# Substitutions in an antibody Fv against a Bradyrhizobium DUF6894 protein

The starting design is an antibody Fv modeled against a DUF6894 domain-containing protein from Bradyrhizobium. Every structure and binding effect here is computed rather than measured.

Target: MPRYHFKLVDSRRVSDYGLHELIDDTIAQIEAIKLARSLRAERPELSGQNYSISVTTEDGIGICVIPLDDI

Starting Fv: VH: QVQLVQSGAEVKKPGASVKVSCKASGYTFTNHFMHWVRQAPGQGLEWMGYILSFEDKTKYNEKFKGKATMTSDTSASTAYMELSSLRSDDTAVYYCARLSANSQILEYWGQGTTVTVSS VL: DIVMTQSPSTLSASVGDRVTITCKASQSVSGYLAWYQQKPGKAPKLLISDADNLESGVPSRFSGSGSGTEFTLTISSLQPDDFATYFCQQYSRRPYTFGQGTKLEIK

Modelled complex:
């Protein structure tokens, strides 16, 4: 299965959420949206700070960017 | 490589409507927000809003609510923006734009679509 | 809405000059500021992200600085290709807002 790198990012800060084996790019986006919604609910201090969930392939190809404030 | 190709220039009379298209290629269309930005002649840029086709999620700048309607056709990898009840001050270049791969910055831009509203 | 105010609105300069364009935000945007270059009939081109991060392929004579409410774009030695209009944009909050632009003209 392809491996995807999940990160919580803003312009200057990165939190690494690791590599995950997922079926394809569509499932990776679904998991990114789930993670973004979970973070909004559990860590409300992240709102309004320009955070996104960024997903890339293991070799760095961009799959999606999910802004926390837009999901 | 990411490409955004917009529909051609339009000349309209006041009261008409127009639908601008933005065809995307080089990436998975449903995975990325598509933004719209306008530029009136000799003026600066104004952010109009976005659409994410994955969930039909839209957000509009309050200034353009009721004027603009953003839709998409996922099977055609195409975003649309319709402007209704056109007035002369709607004359502008309208751009579609996509976020960068790692941030909330507008990195990829369409070539722009000129909409001219004149009697 | 966060109002972005650029100065000057028009700047006349010669090849080889050092120029500085400023951008003020009506409230703090932290470091969430971009600079764009636009030539007539073309879409904006991203130059600087995150206030000071030079985008790939942008000449090193371009630089950005600032945080909070005051930002600058500097071109250290103007080249003929640099005559264009420049916009700042905040992306700290929705709606995204742009400065009114600075037209950099050859003298």
């Amino acid at each position: 299965m392809p491996r995807y790198h999940f990160k919580l990012v803003d312009s200057r800060r990165v939190s690494d959420y690791g590599l995950h084996e997922l079926i394809d790019d569509t499932i990776a986006q679904i998991e990114a949206i789930k993670l973004a919604r979970s973070l909004r609910a559990e860590r409300p201090e992240l709102s309004g700070q320009n955070y996104s969930i960024s997903v890339t392939t293991e070799d760095g190809i961009g799959i999606c960017v999910i802004p926390l404030d837009d999901i | 490589q990411v490409q955004l190709v917009q529909s051609g220039a339009e000349v309209k009379k006041p009261g008409a409507s127009v639908k601008v298209s933005c065809k995307a290629s080089g990436y998975t269309f449903t995975n990325h927000f598509m933004h719209w930005v306008r530029q009136a002649p000799g003026q600066g840029l104004e952010w109009m809003g976005y659409i994410l086709s994955f969930e039909d999620k839209t957000k509009y700048n309050e200034k353009f609510k009721g004027k603009a309607t953003m839709t998409s056709d996922t099977s055609a990898s195409t975003a649309y923006m319709e402007l209704s009840s056109l007035r002369s001050d709607d004359t502008a270049v309208y751009y579609c734009a996509r976020l960068s791969a790692n941030s909330q910055i507008l990195e990829y831009w369409g070539q722009g679509t000129t909409v001219t509203v004149s009697s | 809405d966060i109002v972005m105010t650029q100065s000057p609105s028009t700047l006349s300069a010669s090849v080889g000059d050092r120029v500085t364009i400023t951008c003020k935000a009506s409230q703090s945007v932290s470091g969430y500021l971009a600079w764009y270059q636009q030539k007539p009939g073309k879409a904006p081109k991203l130059l600087i992200s995150d206030a000071d991060n030079l985008e790939s392929g942008v000449p090193s004579r371009f630089s950005g600085s600032g945080s909070g409410t005051e930002f600058t774009l500097t071109i250290s030695s103007l080249q003929p290709d640099d005559f264009a209009t420049y916009f700042c944009q905040q992306y700290s909050r929705r709606p995204y807002t742009f400065g009114q632009g600075t037209k950099l003209e050859i003298k």

Numbering is sequential along each chain, and antibody residues are labeled heavy or light. Heavy F54 and E55 meet a target helix bearing Q29, I30, I33 and R37, while CDR-H3 lies against the target's strands. Heavy F33, heavy Y50 and light R94 surround target D70, and the light chain also covers the target loops around S11 and N50.

Each round is compared with the parent, meaning the best design so far.

## Round 1: Heavy K59→G

Heavy K59, in CDR-H2, only grazes target D70. The modeled complex suggests that glycine leaves binding about the same, so the parent stays. Glycine makes no steady contact, and the lysine was probably contributing little.

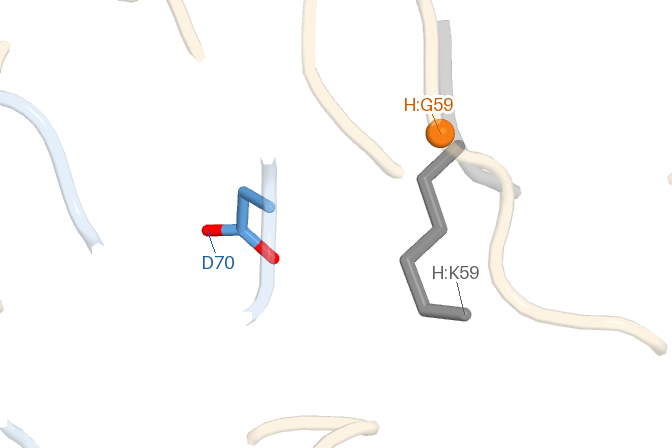
Heavy K59→G near target D70, with the old side chain gray, the new one orange and target residues blue. In every panel, a dashed line is a polar contact in that particular model; the description keeps to bonds found in a majority of the models.

## Round 2: Heavy Y50→H

Heavy Y50, also in CDR-H2, rests against target D70 and hydrogen-bonds to it. Judged against the parent, histidine confers no real change in predicted binding and is not kept. The packing survives without the hydrogen bond, and a new salt bridge from heavy K59 to target D70 may compensate.

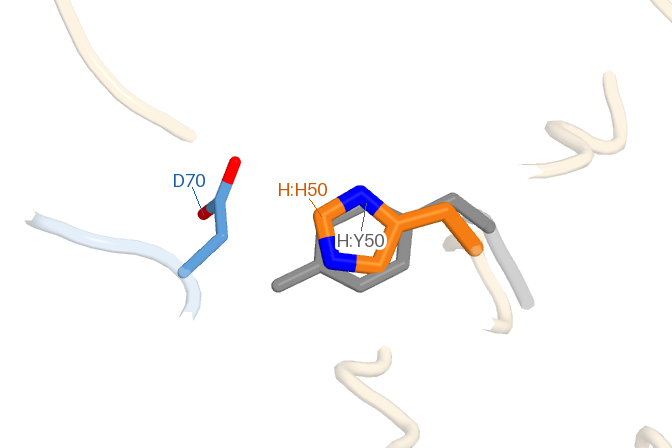
Heavy Y50→H beside target D70.

## Round 3: Heavy S103→M and light Y32→L

Heavy S103, in CDR-H3, brushes target V65. Light Y32, in CDR-L1, spans target D10, S11, R13, Q49 and N50 through packing and hydrogen bonds. The prediction for the pair is weaker binding, and both are dropped. The variant cannot be placed reliably on the target, and neither substitution can be blamed separately.

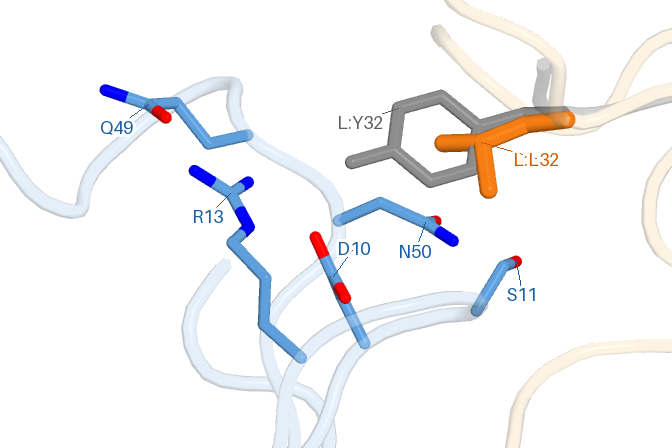
Light Y32→L overlaid on the parent's pose, with target D10, S11, R13, Q49 and N50.

## Round 4: Heavy A101→I

Heavy A101, in CDR-H3, lightly touches target S54, G62, C64 and V65. Isoleucine seems inconsequential for predicted binding, so alanine stays. The larger side chain packs against target G62, C64 and V65, and its backbone hydrogen-bonds to target S54. There is apparently room here, but filling it earns nothing.

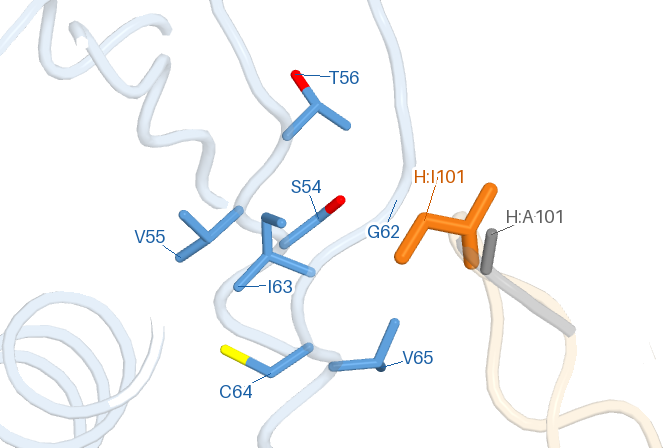
Heavy A101→I among target S54 to T56 and G62 to V65.

## Round 5: Heavy L99→A

Heavy L99, in CDR-H3, makes only glancing contact with target P67. For the alanine variant, predicted binding strength shrinks, and leucine stays. No dependable pose emerges. So slight a contact hardly explains the loss, though leucine may support the loop's shape.

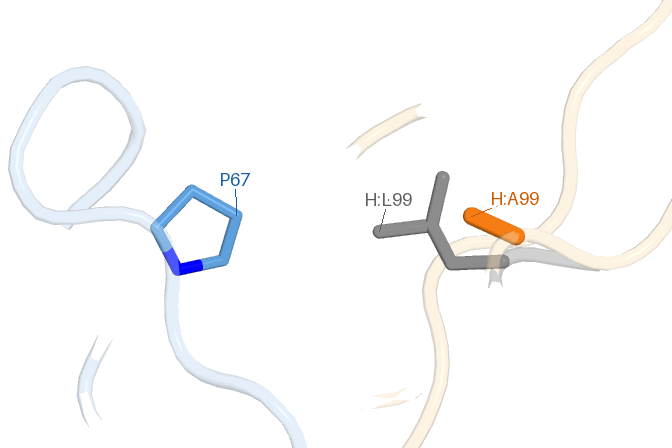
Heavy L99→A overlaid on the parent's pose, near target P67.

## Round 6: Heavy S103→F

Heavy S103, at the edge of target V65, now changes alone. The modeling suggests that phenylalanine loosens binding, so it is discarded. There is no trustworthy pose to inspect, but a bulky ring could crowd the target strand or distort CDR-H3.

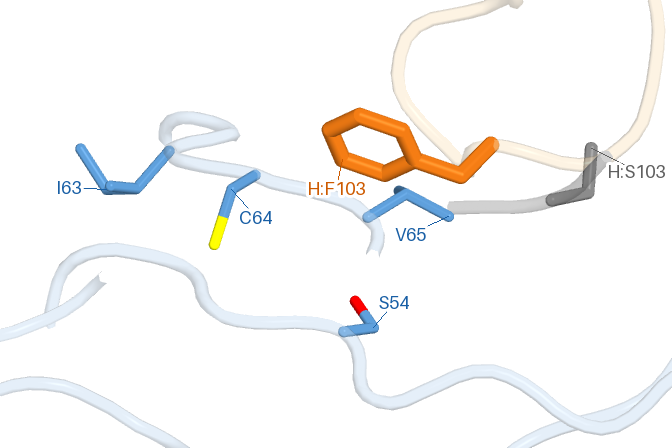
Heavy S103→F overlaid on the parent's pose, with target S54, I63, C64 and V65.

## Round 7: Heavy L52→Y and light Y32→S

Heavy L52, in CDR-H2, scarcely reaches target Q29, while light Y32 bridges the target loops around S11 and N50. Against the parent, the pair confers greatly improved predicted binding and becomes the new parent.

Heavy Y52 hydrogen-bonds to target Q29 and packs against I33 on the same helix. Light S32 hydrogen-bonds to target S11 and N50. Neighboring bonds shift too: heavy N31 replaces heavy T30 as a partner for target Q29, and heavy Q104 trades a bond to target S52 for one to N50.

Tyrosine plausibly suits a helix face that mixes polar and greasy groups, and serine may let CDR-L1 settle closer. Since they arrive together, neither gets sole credit.

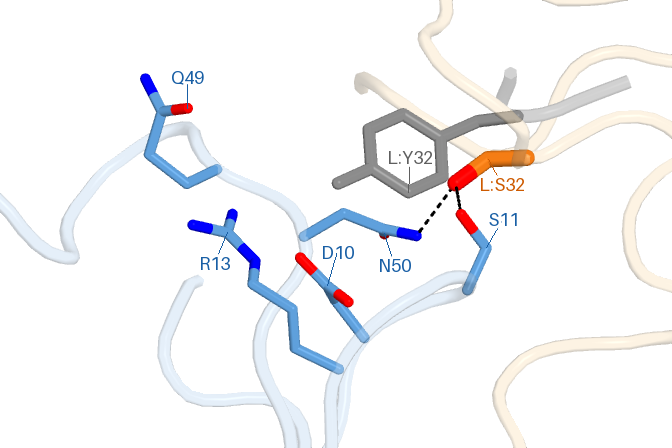
Light Y32→S with target D10, S11, R13, Q49 and N50.

## Round 8: Heavy N102→S and light S30→G

In this parent, heavy N102 in CDR-H3 skims target V9, S54 and V65, and light S30 in CDR-L1 hydrogen-bonds to target R12. The computed call is essentially unchanged binding, and neither is kept. Heavy S102 remains peripheral, while light G30 gives up the hydrogen bond, which suggests that bond is dispensable.

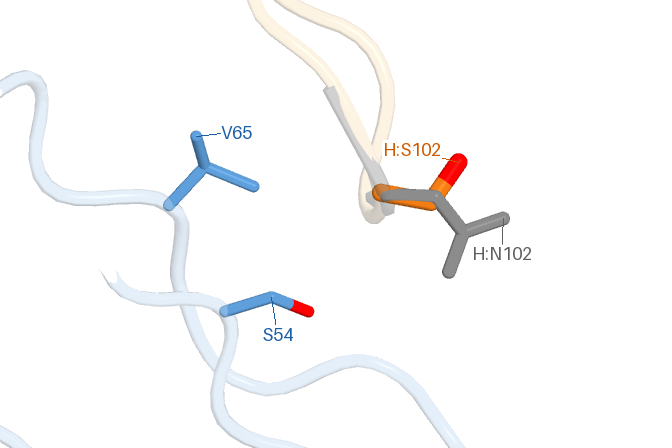
Heavy N102→S near target S54 and V65.

## Round 9: Heavy Y50→R

Heavy Y50 still offers target D70 both packing and a hydrogen bond. Arginine appears unfavorable to predicted binding, so tyrosine stays. Despite its opposite charge, arginine forms no salt bridge with target D70, instead lying against it and bonding to its backbone. Heavy H32 loses its bond to the target I63 backbone, and heavy K57 ends up near the like-charged target R37. Either shift could contribute.

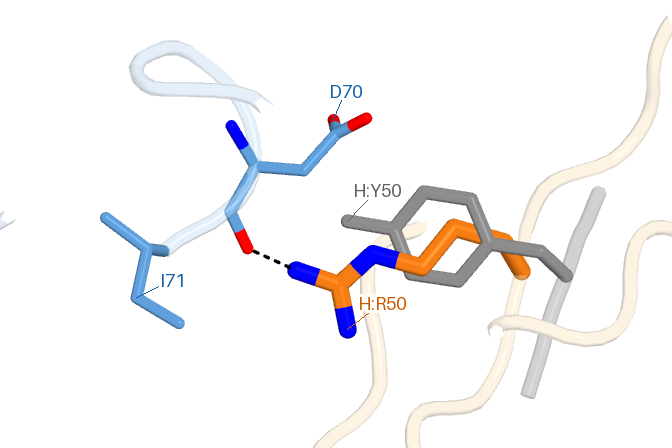
Heavy Y50→R beside target D70 and I71.

## Round 10: Light Y91→N

Light Y91, in CDR-L3, hydrogen-bonds to target N50 through its own backbone. For the asparagine variant, predicted binding strength persists, and the parent is retained. The bond survives, as is reasonable for a contact that needs no particular side chain.

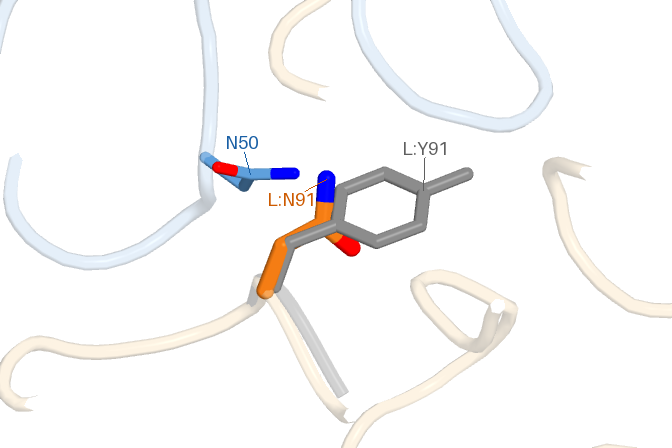
Light Y91→N beside target N50.

## Round 11: Light Y91→F

Light Y91, with the same backbone bond to target N50, now loses only its hydroxyl. The modeled complex points to looser binding, and tyrosine stays. The bond again remains. Light G31 loses a backbone bond to target S11, but that also happens harmlessly in rounds 8 and 10, so the contacts don't explain this result.

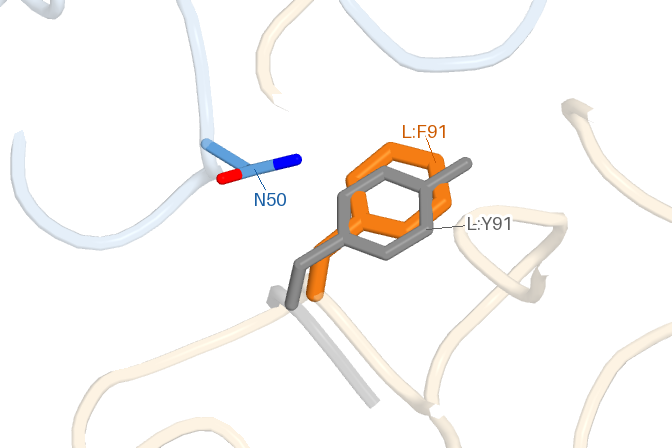
Light Y91→F beside target N50.

## Round 12: Light S32→R

Light S32 hydrogen-bonds to target S11 and N50. Judged against the parent, arginine confers diminished predicted binding and is dropped. It gains a salt bridge to target D10, a bond to the Q49 backbone and packing against N50. However, the serine's bonds disappear, as does the one from heavy Q104 to the target N50 side chain. That close polar network may be worth more than the charge pair.

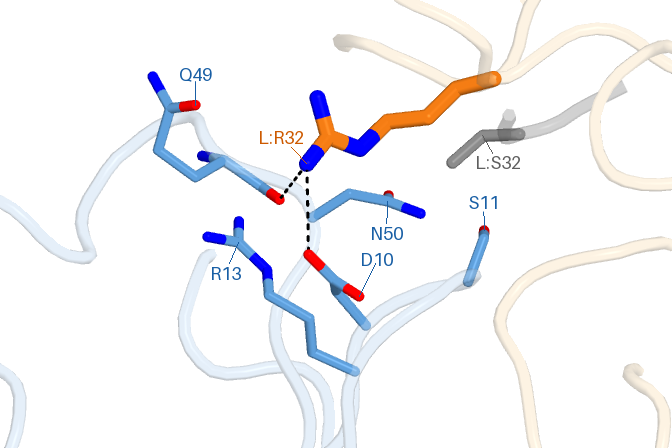
Light S32→R with target D10, S11, R13, Q49 and N50.

## Round 13: Light S92→F

Light S92, in CDR-L3, just reaches target N50. The prediction for phenylalanine is improved binding, and this variant becomes the parent. The ring lies against target Q49 and N50, probably covering surface that serine leaves open. Even polar residues offer methylenes and flat amides for a ring to rest on.

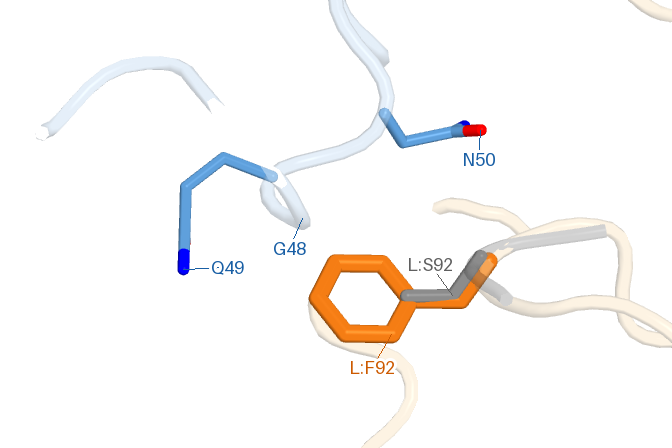
Light S92→F with target G48, Q49 and N50.

## Round 14: Heavy K57→I and light F92→Y

Heavy K57, in CDR-H2, packs against target D70 and bonds to its backbone, while light F92 covers target Q49 and N50. Together the substitutions seem inconsequential for modeled binding, and neither carries forward. Light Y92 preserves the ring packing. Heavy I57 hardly engages the target, though new contact between heavy Y52 and target I71 may offset that.

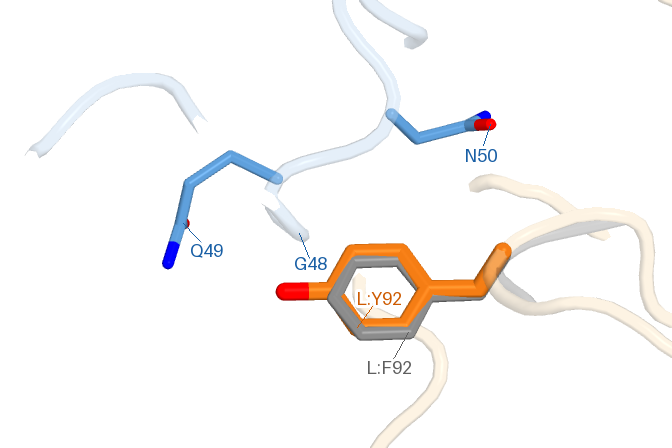
Light F92→Y with target G48, Q49 and N50.

## Round 15: Heavy F54→Q and heavy S103→L

Heavy F54, in CDR-H2, sits against target Q29, I30 and I33, and heavy S103 grazes target V65. For this variant, predicted binding strength shrinks sharply, and the parent stands. No reliable pose is available. Removing the ring from the helix and enlarging heavy 103 are both plausible causes, and this round cannot separate them.

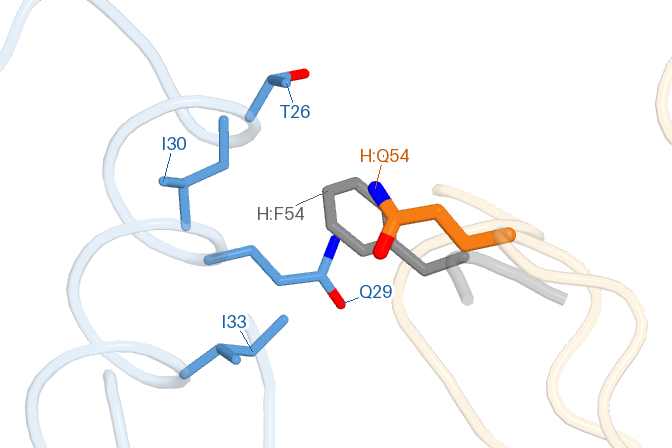
Heavy F54→Q overlaid on the parent's pose, with target T26, Q29, I30 and I33.

## Round 16: Heavy S103→G

Heavy S103, still in marginal contact with target V65, loses its side chain. The modeled complex suggests little change in binding, so serine stays. Glycine is equally peripheral. Together with the bulkier variants, this suggests that smallness matters more here than the hydroxyl.

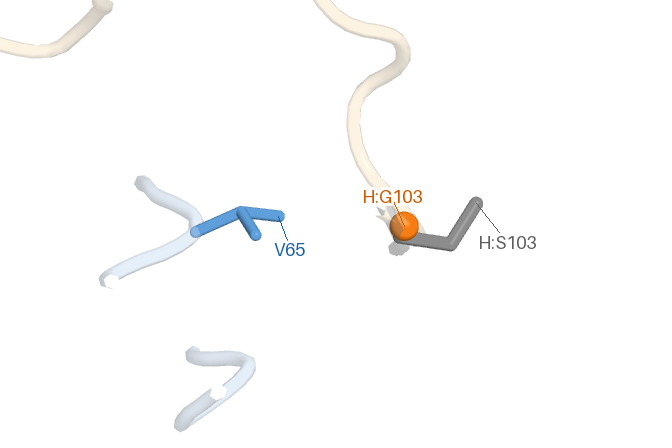
Heavy S103→G near target V65.

## Round 17: Heavy E55→L

Heavy E55, in CDR-H2, packs against target I33 and forms a salt bridge with target R37. Compared with the parent, leucine confers improved predicted binding and is kept. It retains the packing, while the salt bridge and the bond from heavy K57 to the target D70 backbone are lost. A likely reason is that leucine suits the hydrophobic target I33 and avoids the cost of stripping water from a carboxylate.

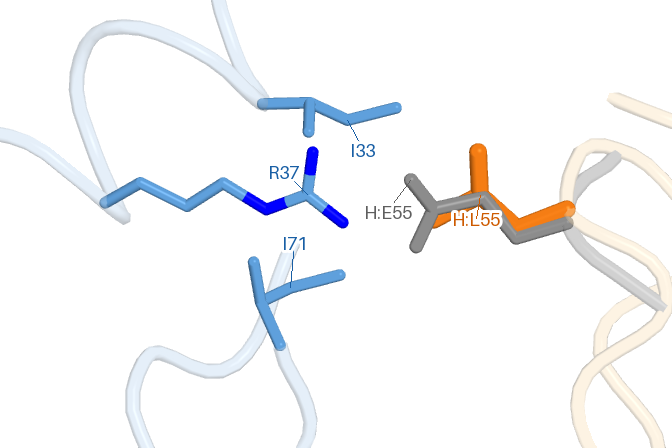
Heavy E55→L with target I33, R37 and I71.

## The best design and what this target wants

The top-ranked variant carries heavy L52→Y, heavy E55→L, light Y32→S and light S92→F. It is predicted to bind far better than the start, and its interface is modeled with confidence.

Final Fv: VH: QVQLVQSGAEVKKPGASVKVSCKASGYTFTNHFMHWVRQAPGQGLEWMGYIYSFLDKTKYNEKFKGKATMTSDTSASTAYMELSSLRSDDTAVYYCARLSANSQILEYWGQGTTVTVSS VL: DIVMTQSPSTLSASVGDRVTITCKASQSVSGSLAWYQQKPGKAPKLLISDADNLESGVPSRFSGSGSGTEFTLTISSLQPDDFATYFCQQYFRRPYTFGQGTKLEIK

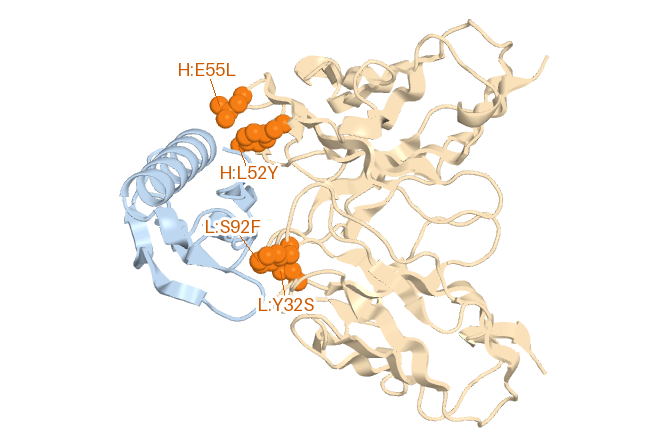
The final complex, with the target pale blue, the Fv pale orange and side chains that differ from the start as orange spheres.

Along the target helix from T26 to I33, the predictions favor an aromatic and hydrophobic CDR-H2 made of heavy Y52, F54 and L55, although only the leucine is tested alone. At the target loops around S11 and N50, they favor a small hydrogen-bonding residue at light 32 and an aromatic ring at light 92. Target D70 sits against a polar ring at heavy 50, with light R94 supplying the salt bridge. Like light R94, heavy N31, H32, F33 and Q104 carry modeled contacts but are never varied.

The predictions argue against bulk at heavy 103, trimming heavy L99 to alanine, phenylalanine at light 91, and arginine at heavy 50 or light 32. Overall, they favor well-placed packing and short hydrogen-bonding side chains over extra charge.